# Substitutions in a minibinder against UPF0235 protein C3F15_03840

The target was UPF0235 protein C3F15_03840 from Acidobacteriota, or possibly one domain of it.

Target sequence: MAVADGVQLQLRVKPGGRADRLVGPHDGALKLEVRAAPERGRANEAVIRLLAGVLGVGRSQVAVIAGTTGRDKVVSVSGLSAVDVARRLEAEGIPAAARG

Starting binder sequence: SRRLRRQVERAFERARRSPLNTLTFVTLRDGSRYALIFERVGDTIIIRAFEQTPEGFEEILRFTLDNPTPEEYREAGRRFLRRLEEIIRERRRQ

The predicted pose of the binder on its target:
Amino acid sequence: MAVADGVQLQLRVKPGGRADRLVGPHDGALKLEVRAAPERGRANEAVIRLLAGVLGVGRSQVAVIAGTTGRDKVVSVSGLSAVDVARRLEAEGIPAAARG
Amino acid sequence: SRRLRRQVERAFERARRSPLNTLTFVTLRDGSRYALIFERVGDTIIIRAFEQTPEGFEEILRFTLDNPTPEEYREAGRRFLRRLEEIIRERRRQ
Repeated sequence: MAVADGVQLQLRVKPGGRADRLVGPHDGALKLEVRAAPERGRANEAVIRLLAGVLGVGRSQVAVIAGTTGRDKVVSVSGLSAVDVARRLEAEGIPAAARG
Repeated sequence: SRRLRRQVERAFERARRSPLNTLTFVTLRDGSRYALIFERVGDTIIIRAFEQTPEGFEEILRFTLDNPTPEEYREAGRRFLRRLEEIIRERRRQ
């Protein structure tokens, strides 16, 4: 039994913002805003913290796996099915960002 | 539609290159929202589309590919897109 233990998401991250929040879908990615500056891994830590909170998982279950120094990032989430991740993001953390 | 086609094609390519399950959000011009999920179970790839509705998060299409060749994967992508377009059209007719 081969197991894919992780769900990969594309992110677009705006650092140095006024809040840590999910913004919404953006061209196949999930757009986030974080207060943290981009330096010294602070934005990545904020992304992990925000997603772990929204998804109800431990911080060790969320990792930035690509784009560690850029705004276009890829994360993995472990311990949830892809369907569960999608549901939790839609229900808990994605505001009505697709307002037209 | 061109917007749906582009997003579906990108999702298939990302999933092809990833050893993980993948999740891609798709938004159309009218604001309707969908999720594309690729799940890897052994050599099987399960490809699912969901629509976000006021009533919930509803699965509207599923393909299962058993150990597909690259050609079979590409053809599945074309068929999935055609079928998804048809389903979306039907659901938007009221």

Every structure and effect described here came from computational prediction, and none was measured.

## Ile37 to Ala

Changing Ile37 to Ala likely made the binder much looser than the starting design. On the binder's second strand, isoleucine had rested against the target's helical residues Ala82 and Val83, whereas alanine only grazed Ala82. The salt bridge from binder Arg33 to target Glu90 also disappeared. New hydrogen bonds elsewhere apparently could not replace the lost hydrophobic fit, and the starting sequence remained the working design.

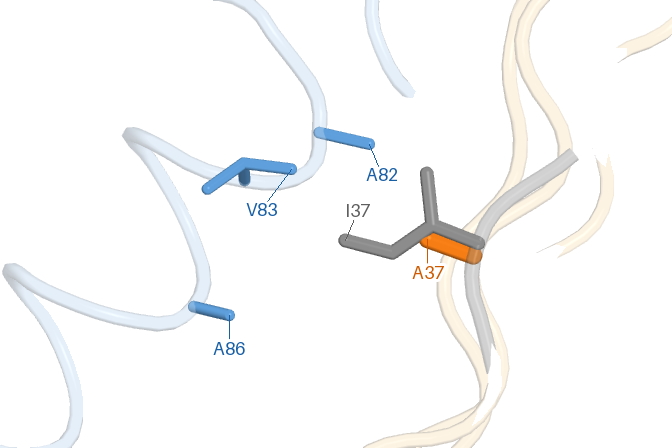
Ile37 to Ala near target Ala82, Val83 and Ala86, with the old side chain gray, the new one orange and target residues blue. Dashes in these pictures mark polar contacts in a single prediction; some don't hold up in repeat predictions, and the text doesn't count them.

## Arg10 to Lys and Phe50 to Ala

With Arg10 changed to Lys and Phe50 to Ala, the modelled complex weakened sharply. Arg10, in the binder's first helix, had formed a salt bridge with target Asp27, and Phe50, on the third strand, had covered target Val83. Neither replacement held a lasting contact, although binder Arg6 picked up Asp27. Either loss could have driven the decline.

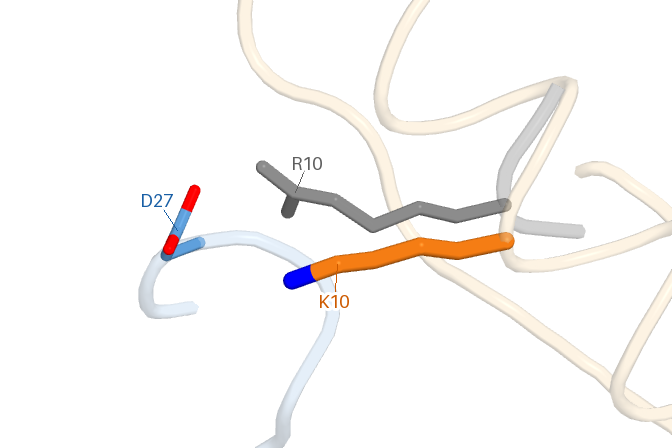
Arg10 to Lys beside target Asp27.

## Leu20 to Glu

When Leu20 was changed to Glu, predicted affinity fell steeply. This binder loop residue had lain against target Gly6 and Gln8. Glutamate kept those contacts, reached Ala4 and hydrogen-bonded to Gln8 and Ser76, while binder Thr22 slipped off Gln8. Extra hydrogen bonds need not help: stripping water from a carboxylate is costly, which may explain the preference for leucine.

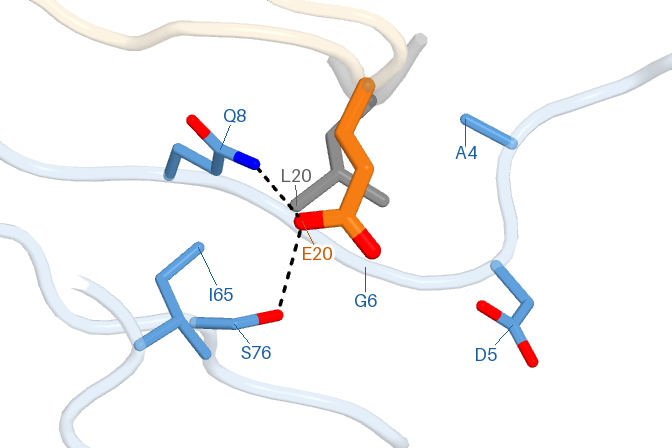
Leu20 to Glu among target Ala4, Gly6, Gln8 and Ser76.

## Ile37 to Met and Phe57 to Tyr

The pairing of Ile37 to Met with Phe57 to Tyr seemed to hurt predicted binding badly. Phe57, on the binder's fourth strand, had lain along target Ala86, Arg87 and Glu90, on the same helix that Ile37 touched. The mutant could not be placed reliably on the target, so the effects of the flexible methionine and the added hydroxyl stayed unresolved.

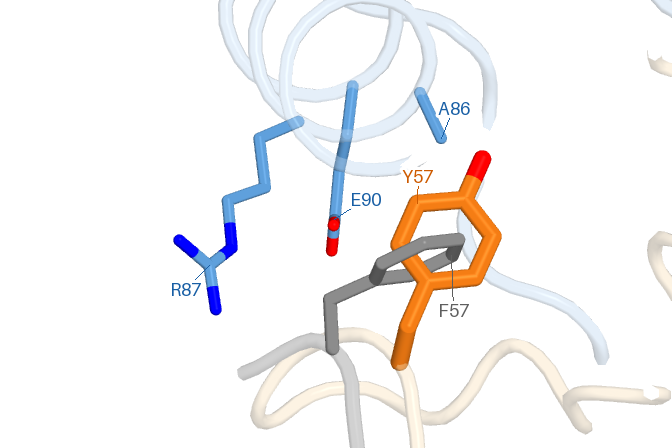
Phe57 to Tyr near target Ala86, Arg87 and Glu90.

## Arg40 to Lys

Changing Arg40 to Lys likely made the binder tighter than the working design. On the second strand, arginine had only brushed target Ala4, while lysine formed a backbone-to-backbone hydrogen bond with it. Binder Arg14 also gained a bond to the backbone of target Gly28. Since the Ala4 bond used no side-chain atoms, lysine may have helped indirectly by letting the chain settle. This mutant became the working design.

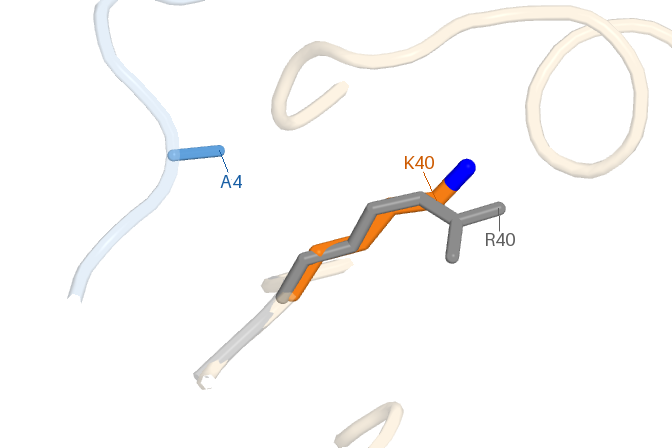
Arg40 to Lys beside target Ala4.

## Leu20 to Glu with Lys40 in place

Owing to Leu20 to Glu, now on the Lys40 background, the predicted complex weakened greatly. Glutamate retained leucine's contacts with target Gly6 and Gln8 and hydrogen-bonded to Ser76, but binder Thr22 again lost Gln8. The repeat supported the inference that a negative charge suited this loop position poorly.

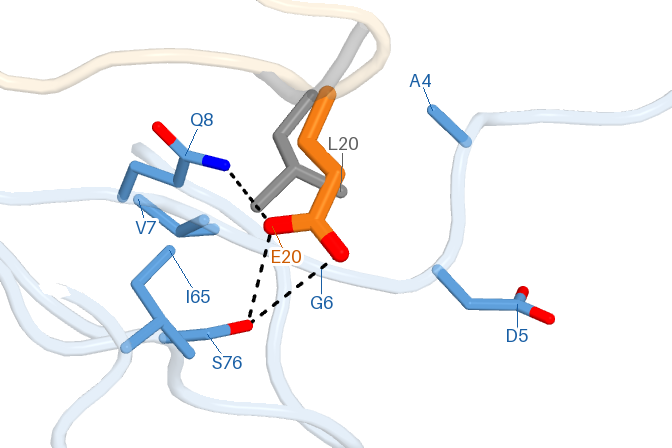
Leu20 to Glu near target Gly6, Gln8 and Ser76.

## Asn21 to Arg

Putting Arg in place of Asn21 lowered expected affinity drastically. Asn21, on the binder's first strand, had paired its backbone with those of target Gly6 and Gln8. No dependable binding arrangement emerged for the mutant. Although arginine has the same backbone groups, its long side chain may not have fitted where the chains came so close.

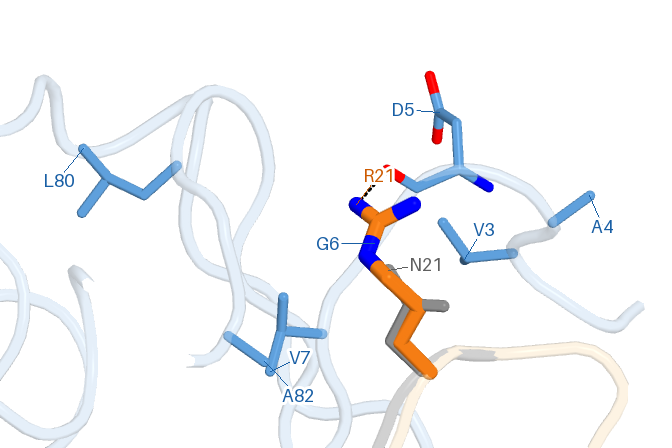
Asn21 to Arg near target Ala4, Gly6 and Val7.

## Leu20 to His and Lys40 to Thr

Together, Leu20 to His and Lys40 to Thr appeared very damaging to modelled binding. Both positions had met the target's N-terminal stretch, Leu20 at Gly6 and Gln8, and Lys40 at Ala4. The mutant's position on the target was uncertain, so neither the polar ring nor the branched threonine could be singled out.

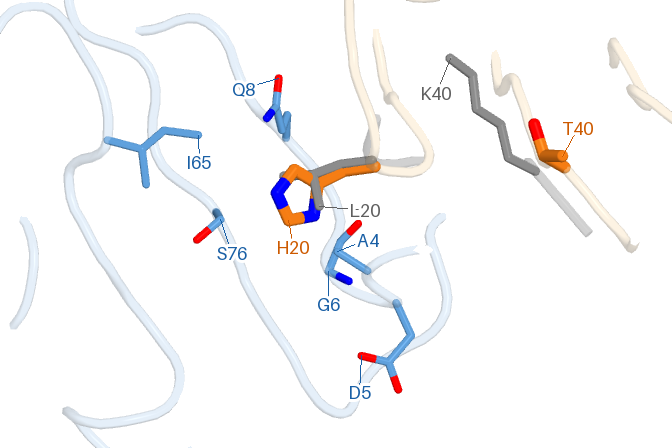
Leu20 to His and Lys40 to Thr near target Ala4, Gly6 and Gln8.

## Gln7 to Arg and Phe50 to Trp

Gln7 to Arg combined with Phe50 to Trp likely left the binder looser than the working design. In the first helix, glutamine had scarcely reached target Gly28, while arginine lay against it and formed a salt bridge with target Asp27. Tryptophan spread beyond target Val83 to Ala86 and Arg87. However, binder Arg10 lost its own bridge to Asp27, and Arg14 its bond to Gly28, so the new contacts may simply have displaced useful ones.

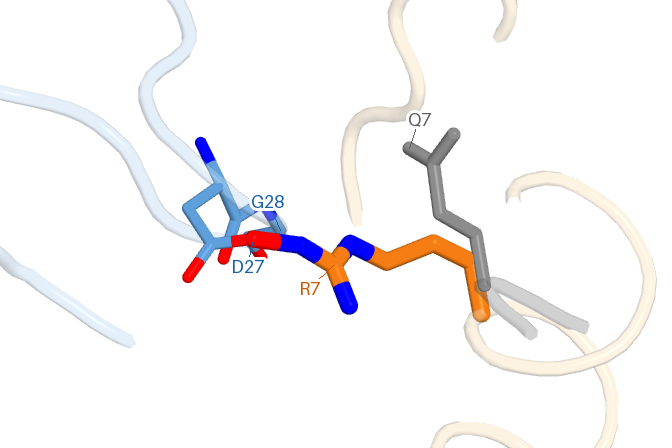
Gln7 to Arg beside target Asp27 and Gly28.

## Thr27 to Asp and Gln52 to Arg

With Thr27 changed to Asp and Gln52 to Arg, the computed complex strengthened. On the first strand, the binder's new Asp27 kept threonine's contact with target Pro25 and added a hydrogen bond to the backbone of the target's own Asp27. On the third strand, glutamine had leaned on target Glu90. Arginine added a salt bridge there, as binder Arg33 gave one up, and reached target Ala96. Either substitution could have supplied the gain, and both were carried into the working design.

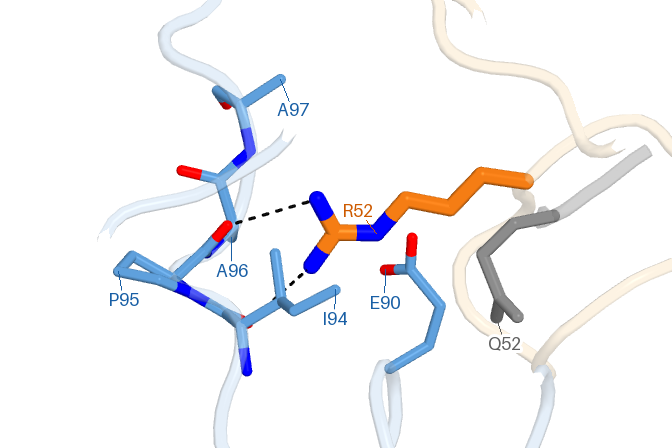
Gln52 to Arg near target Glu90 and Ala96.

## Ile37 to Leu

When Leu took the place of Ile37, predicted affinity dropped sharply. Leucine still met target Ala82 but no longer lay against Val83. The two side chains are equally large and similarly hydrophobic, so shape probably mattered: isoleucine branches closer to the backbone, which may have let it cover both residues.

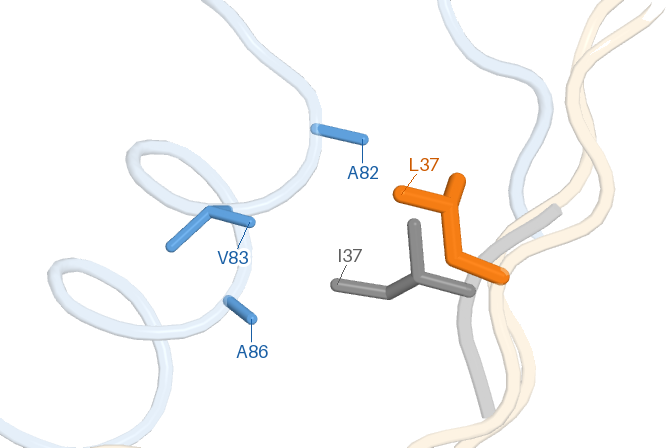
Ile37 to Leu near target Ala82, Val83 and Ala86.

## Arg14 to Lys

Arg14 to Lys seemed to hurt binding in the prediction. From the binder's first helix, lysine touched target Gln10 and hydrogen-bonded to the backbone of Gly28, just as arginine had. The charge was also unchanged, and the contacts did not explain the decline.

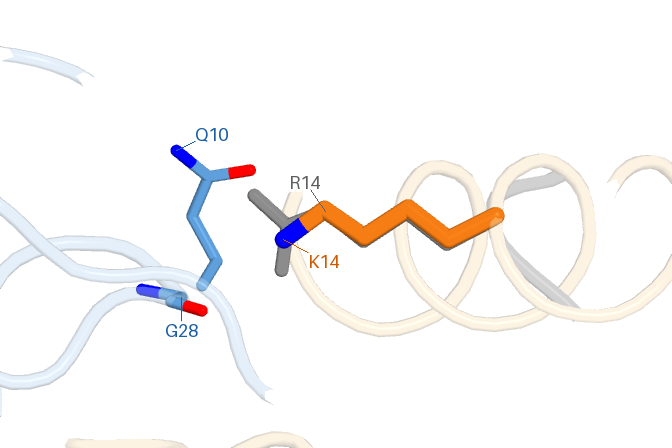
Arg14 to Lys beside target Gln10 and Gly28.

## Leu20 to Glu and Thr22 to Val

Leu20 to Glu together with Thr22 to Val likely made a looser binder than the working design. Glutamate hydrogen-bonded to target Gln8 and Ser76 but gave up leucine's contact with Asp5. Valine, on the first strand, hardly reached the Gln8 that threonine had rested on. The drop was milder than with Glu20 alone, but the background had changed too, so valine could not be credited.

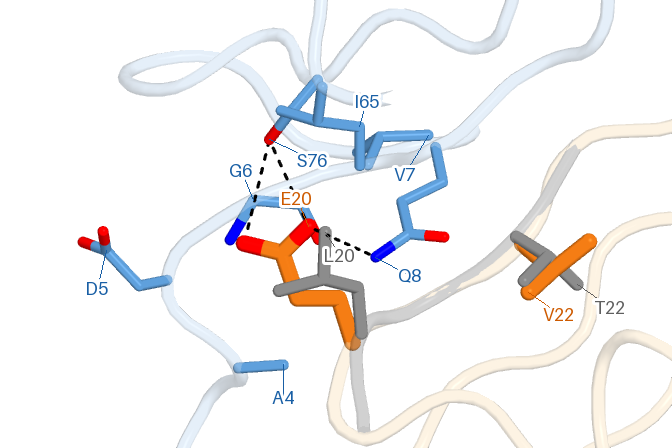
Leu20 to Glu and Thr22 to Val near target Asp5, Gly6, Gln8 and Ser76.

## Leu20 to Glu and Ile37 to Ala

Owing to the combination of Leu20 to Glu and Ile37 to Ala, the modelled complex became far weaker. Leucine had covered target Asp5, Gly6 and Gln8, and isoleucine Ala82 and Val83. Without them the binder had no convincing placement, consistent with the cost of each substitution alone.

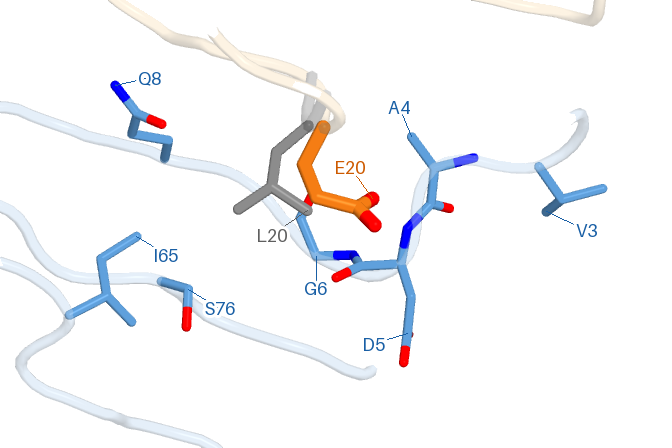
Leu20 to Glu near target Asp5, Gly6 and Gln8, with the mutant laid onto the earlier design's pose.

## Phe25 to Gln

With Gln put in for Phe25, expected affinity fell. From the binder's first strand, the ring had nestled among target Pro25, Leu30, Ala86, Leu89, Glu90 and Ile94. Glutamine kept only Pro25, and binder Arg33 lost a hydrogen bond to the backbone of target Pro95. A smaller, polar side chain probably left this mostly hydrophobic pocket underfilled.

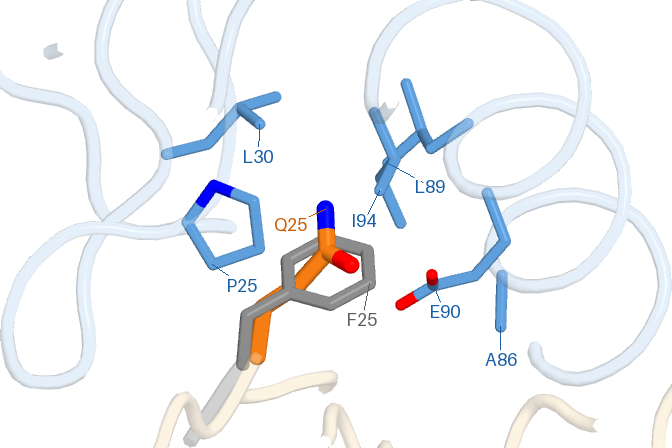
Phe25 to Gln among target Pro25, Leu30, Ala86, Leu89, Glu90 and Ile94.

## Ile37 to Ser and Arg48 to Glu

Ile37 to Ser alongside Arg48 to Glu looked very harmful to predicted binding. Serine only skimmed target Ala82 and Val83, where isoleucine had sat snugly. On the third strand, residue 48 stayed at the fringe of Val83 before and after. The earlier results at position 37 made serine the likelier cause, though the charge reversal may have contributed.

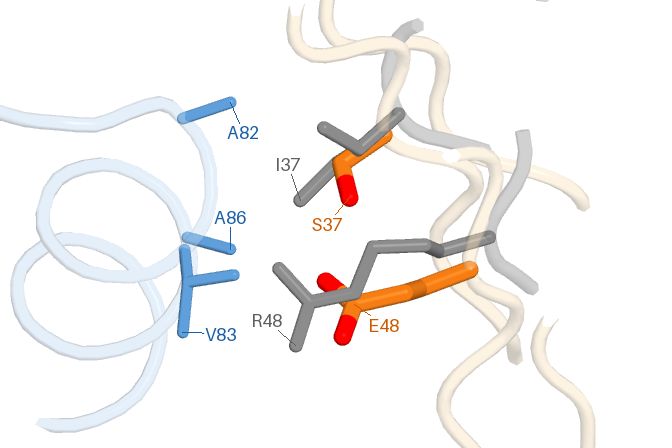
Ile37 to Ser and Arg48 to Glu near target Ala82, Val83 and Ala86.

## Leu20 to Gln and Asp27 to Tyr

Changing binder Leu20 to Gln and Asp27 to Tyr likely made the binder far looser than the working design. One substitution put a polar amide where leucine had met target Asp5, Gly6 and Gln8. The other put a bulky ring where aspartate had met target Pro25 and the backbone of target Asp27. The resulting structure was too uncertain to show which mattered.

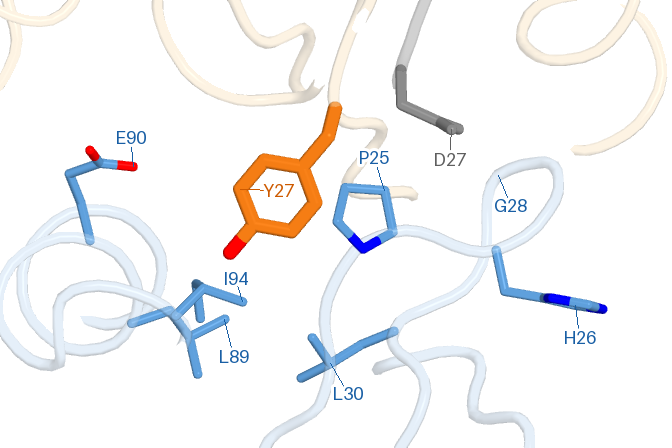
Binder Asp27 to Tyr near target Pro25, His26 and Gly28.

## Asn21 to Leu and Phe57 to Ile

With Asn21 changed to Leu and Phe57 to Ile, the predicted complex weakened severely. Asn21 had paired with the backbone of target Gly6 and Gln8, and Phe57 had spanned target Ala86, Arg87 and Glu90. The mutant found no well-defined position. Disturbed strand pairing, the loss of the flat ring, or both could have been responsible.

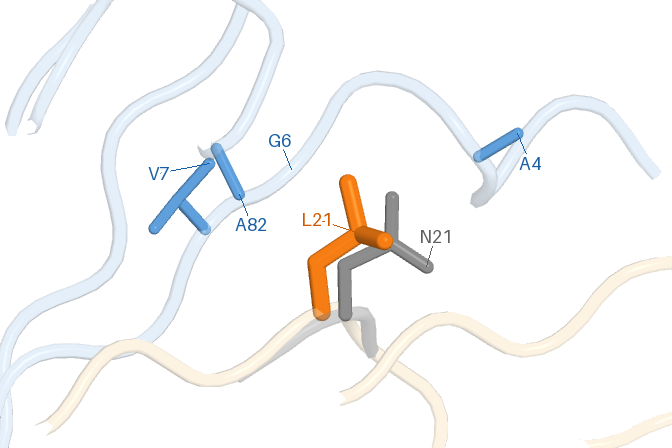
Asn21 to Leu near target Ala4, Gly6 and Val7.

## Asp27 to Ser and Gly42 to Tyr

When binder Asp27 became Ser and Gly42 became Tyr, computed affinity declined. Serine made only glancing contact with target Pro25 and Asp27, losing aspartate's hydrogen bond. Tyrosine reached target Met1, Ala2 and Val3 from a loop position that had made no stable contact. Covering a chain end, often a mobile region, may have offered little, and replacing a loop glycine can carry its own cost.

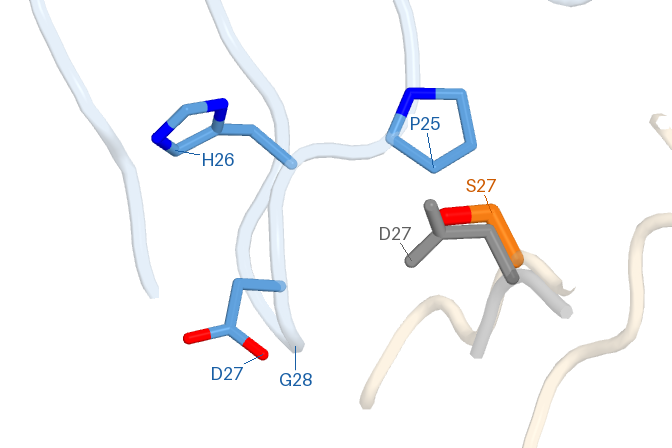
Binder Asp27 to Ser near target Pro25 and Asp27.

## The final design and what the target wants

The best design overall carried Thr27 to Asp, Arg40 to Lys and Gln52 to Arg. It was predicted to bind far better than the starting design, with a confidently modelled interface.

Final binder sequence: SRRLRRQVERAFERARRSPLNTLTFVDLRDGSRYALIFEKVGDTIIIRAFERTPEGFEEILRFTLDNPTPEEYREAGRRFLRRLEEIIRERRRQ

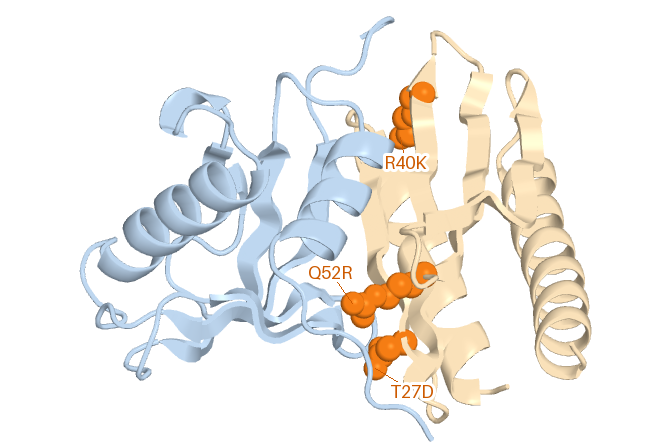
The whole final complex, with the target pale blue, the binder pale orange and the side chains that differ from the start as orange spheres.

The predictions favored a binder whose first strand paired with the target's backbone at Gly6 and Gln8, through Asn21 and Leu23, with nonpolar Leu20 alongside. Against the target helix running from Ala82 to Glu90, they favored shape-matched hydrophobic side chains: isoleucine at binder position 37 and phenylalanine at 25. Phe50 and Phe57 completed that face, although neither was changed alone.

Around this core, the predictions favored the binder's helical Arg10 and Arg14 facing target Asp27 and Gly28, Lys40 beside target Ala4, and the pair of Asp27 near target Pro25 and Arg52 at target Glu90. They argued against glutamate at binder position 20, arginine at 21, glutamine at 25, lysine at 14, and shrinking or reshaping Ile37. Added contacts were a poor guide on their own, since several mutants gained hydrogen bonds or salt bridges and were still predicted to bind less well.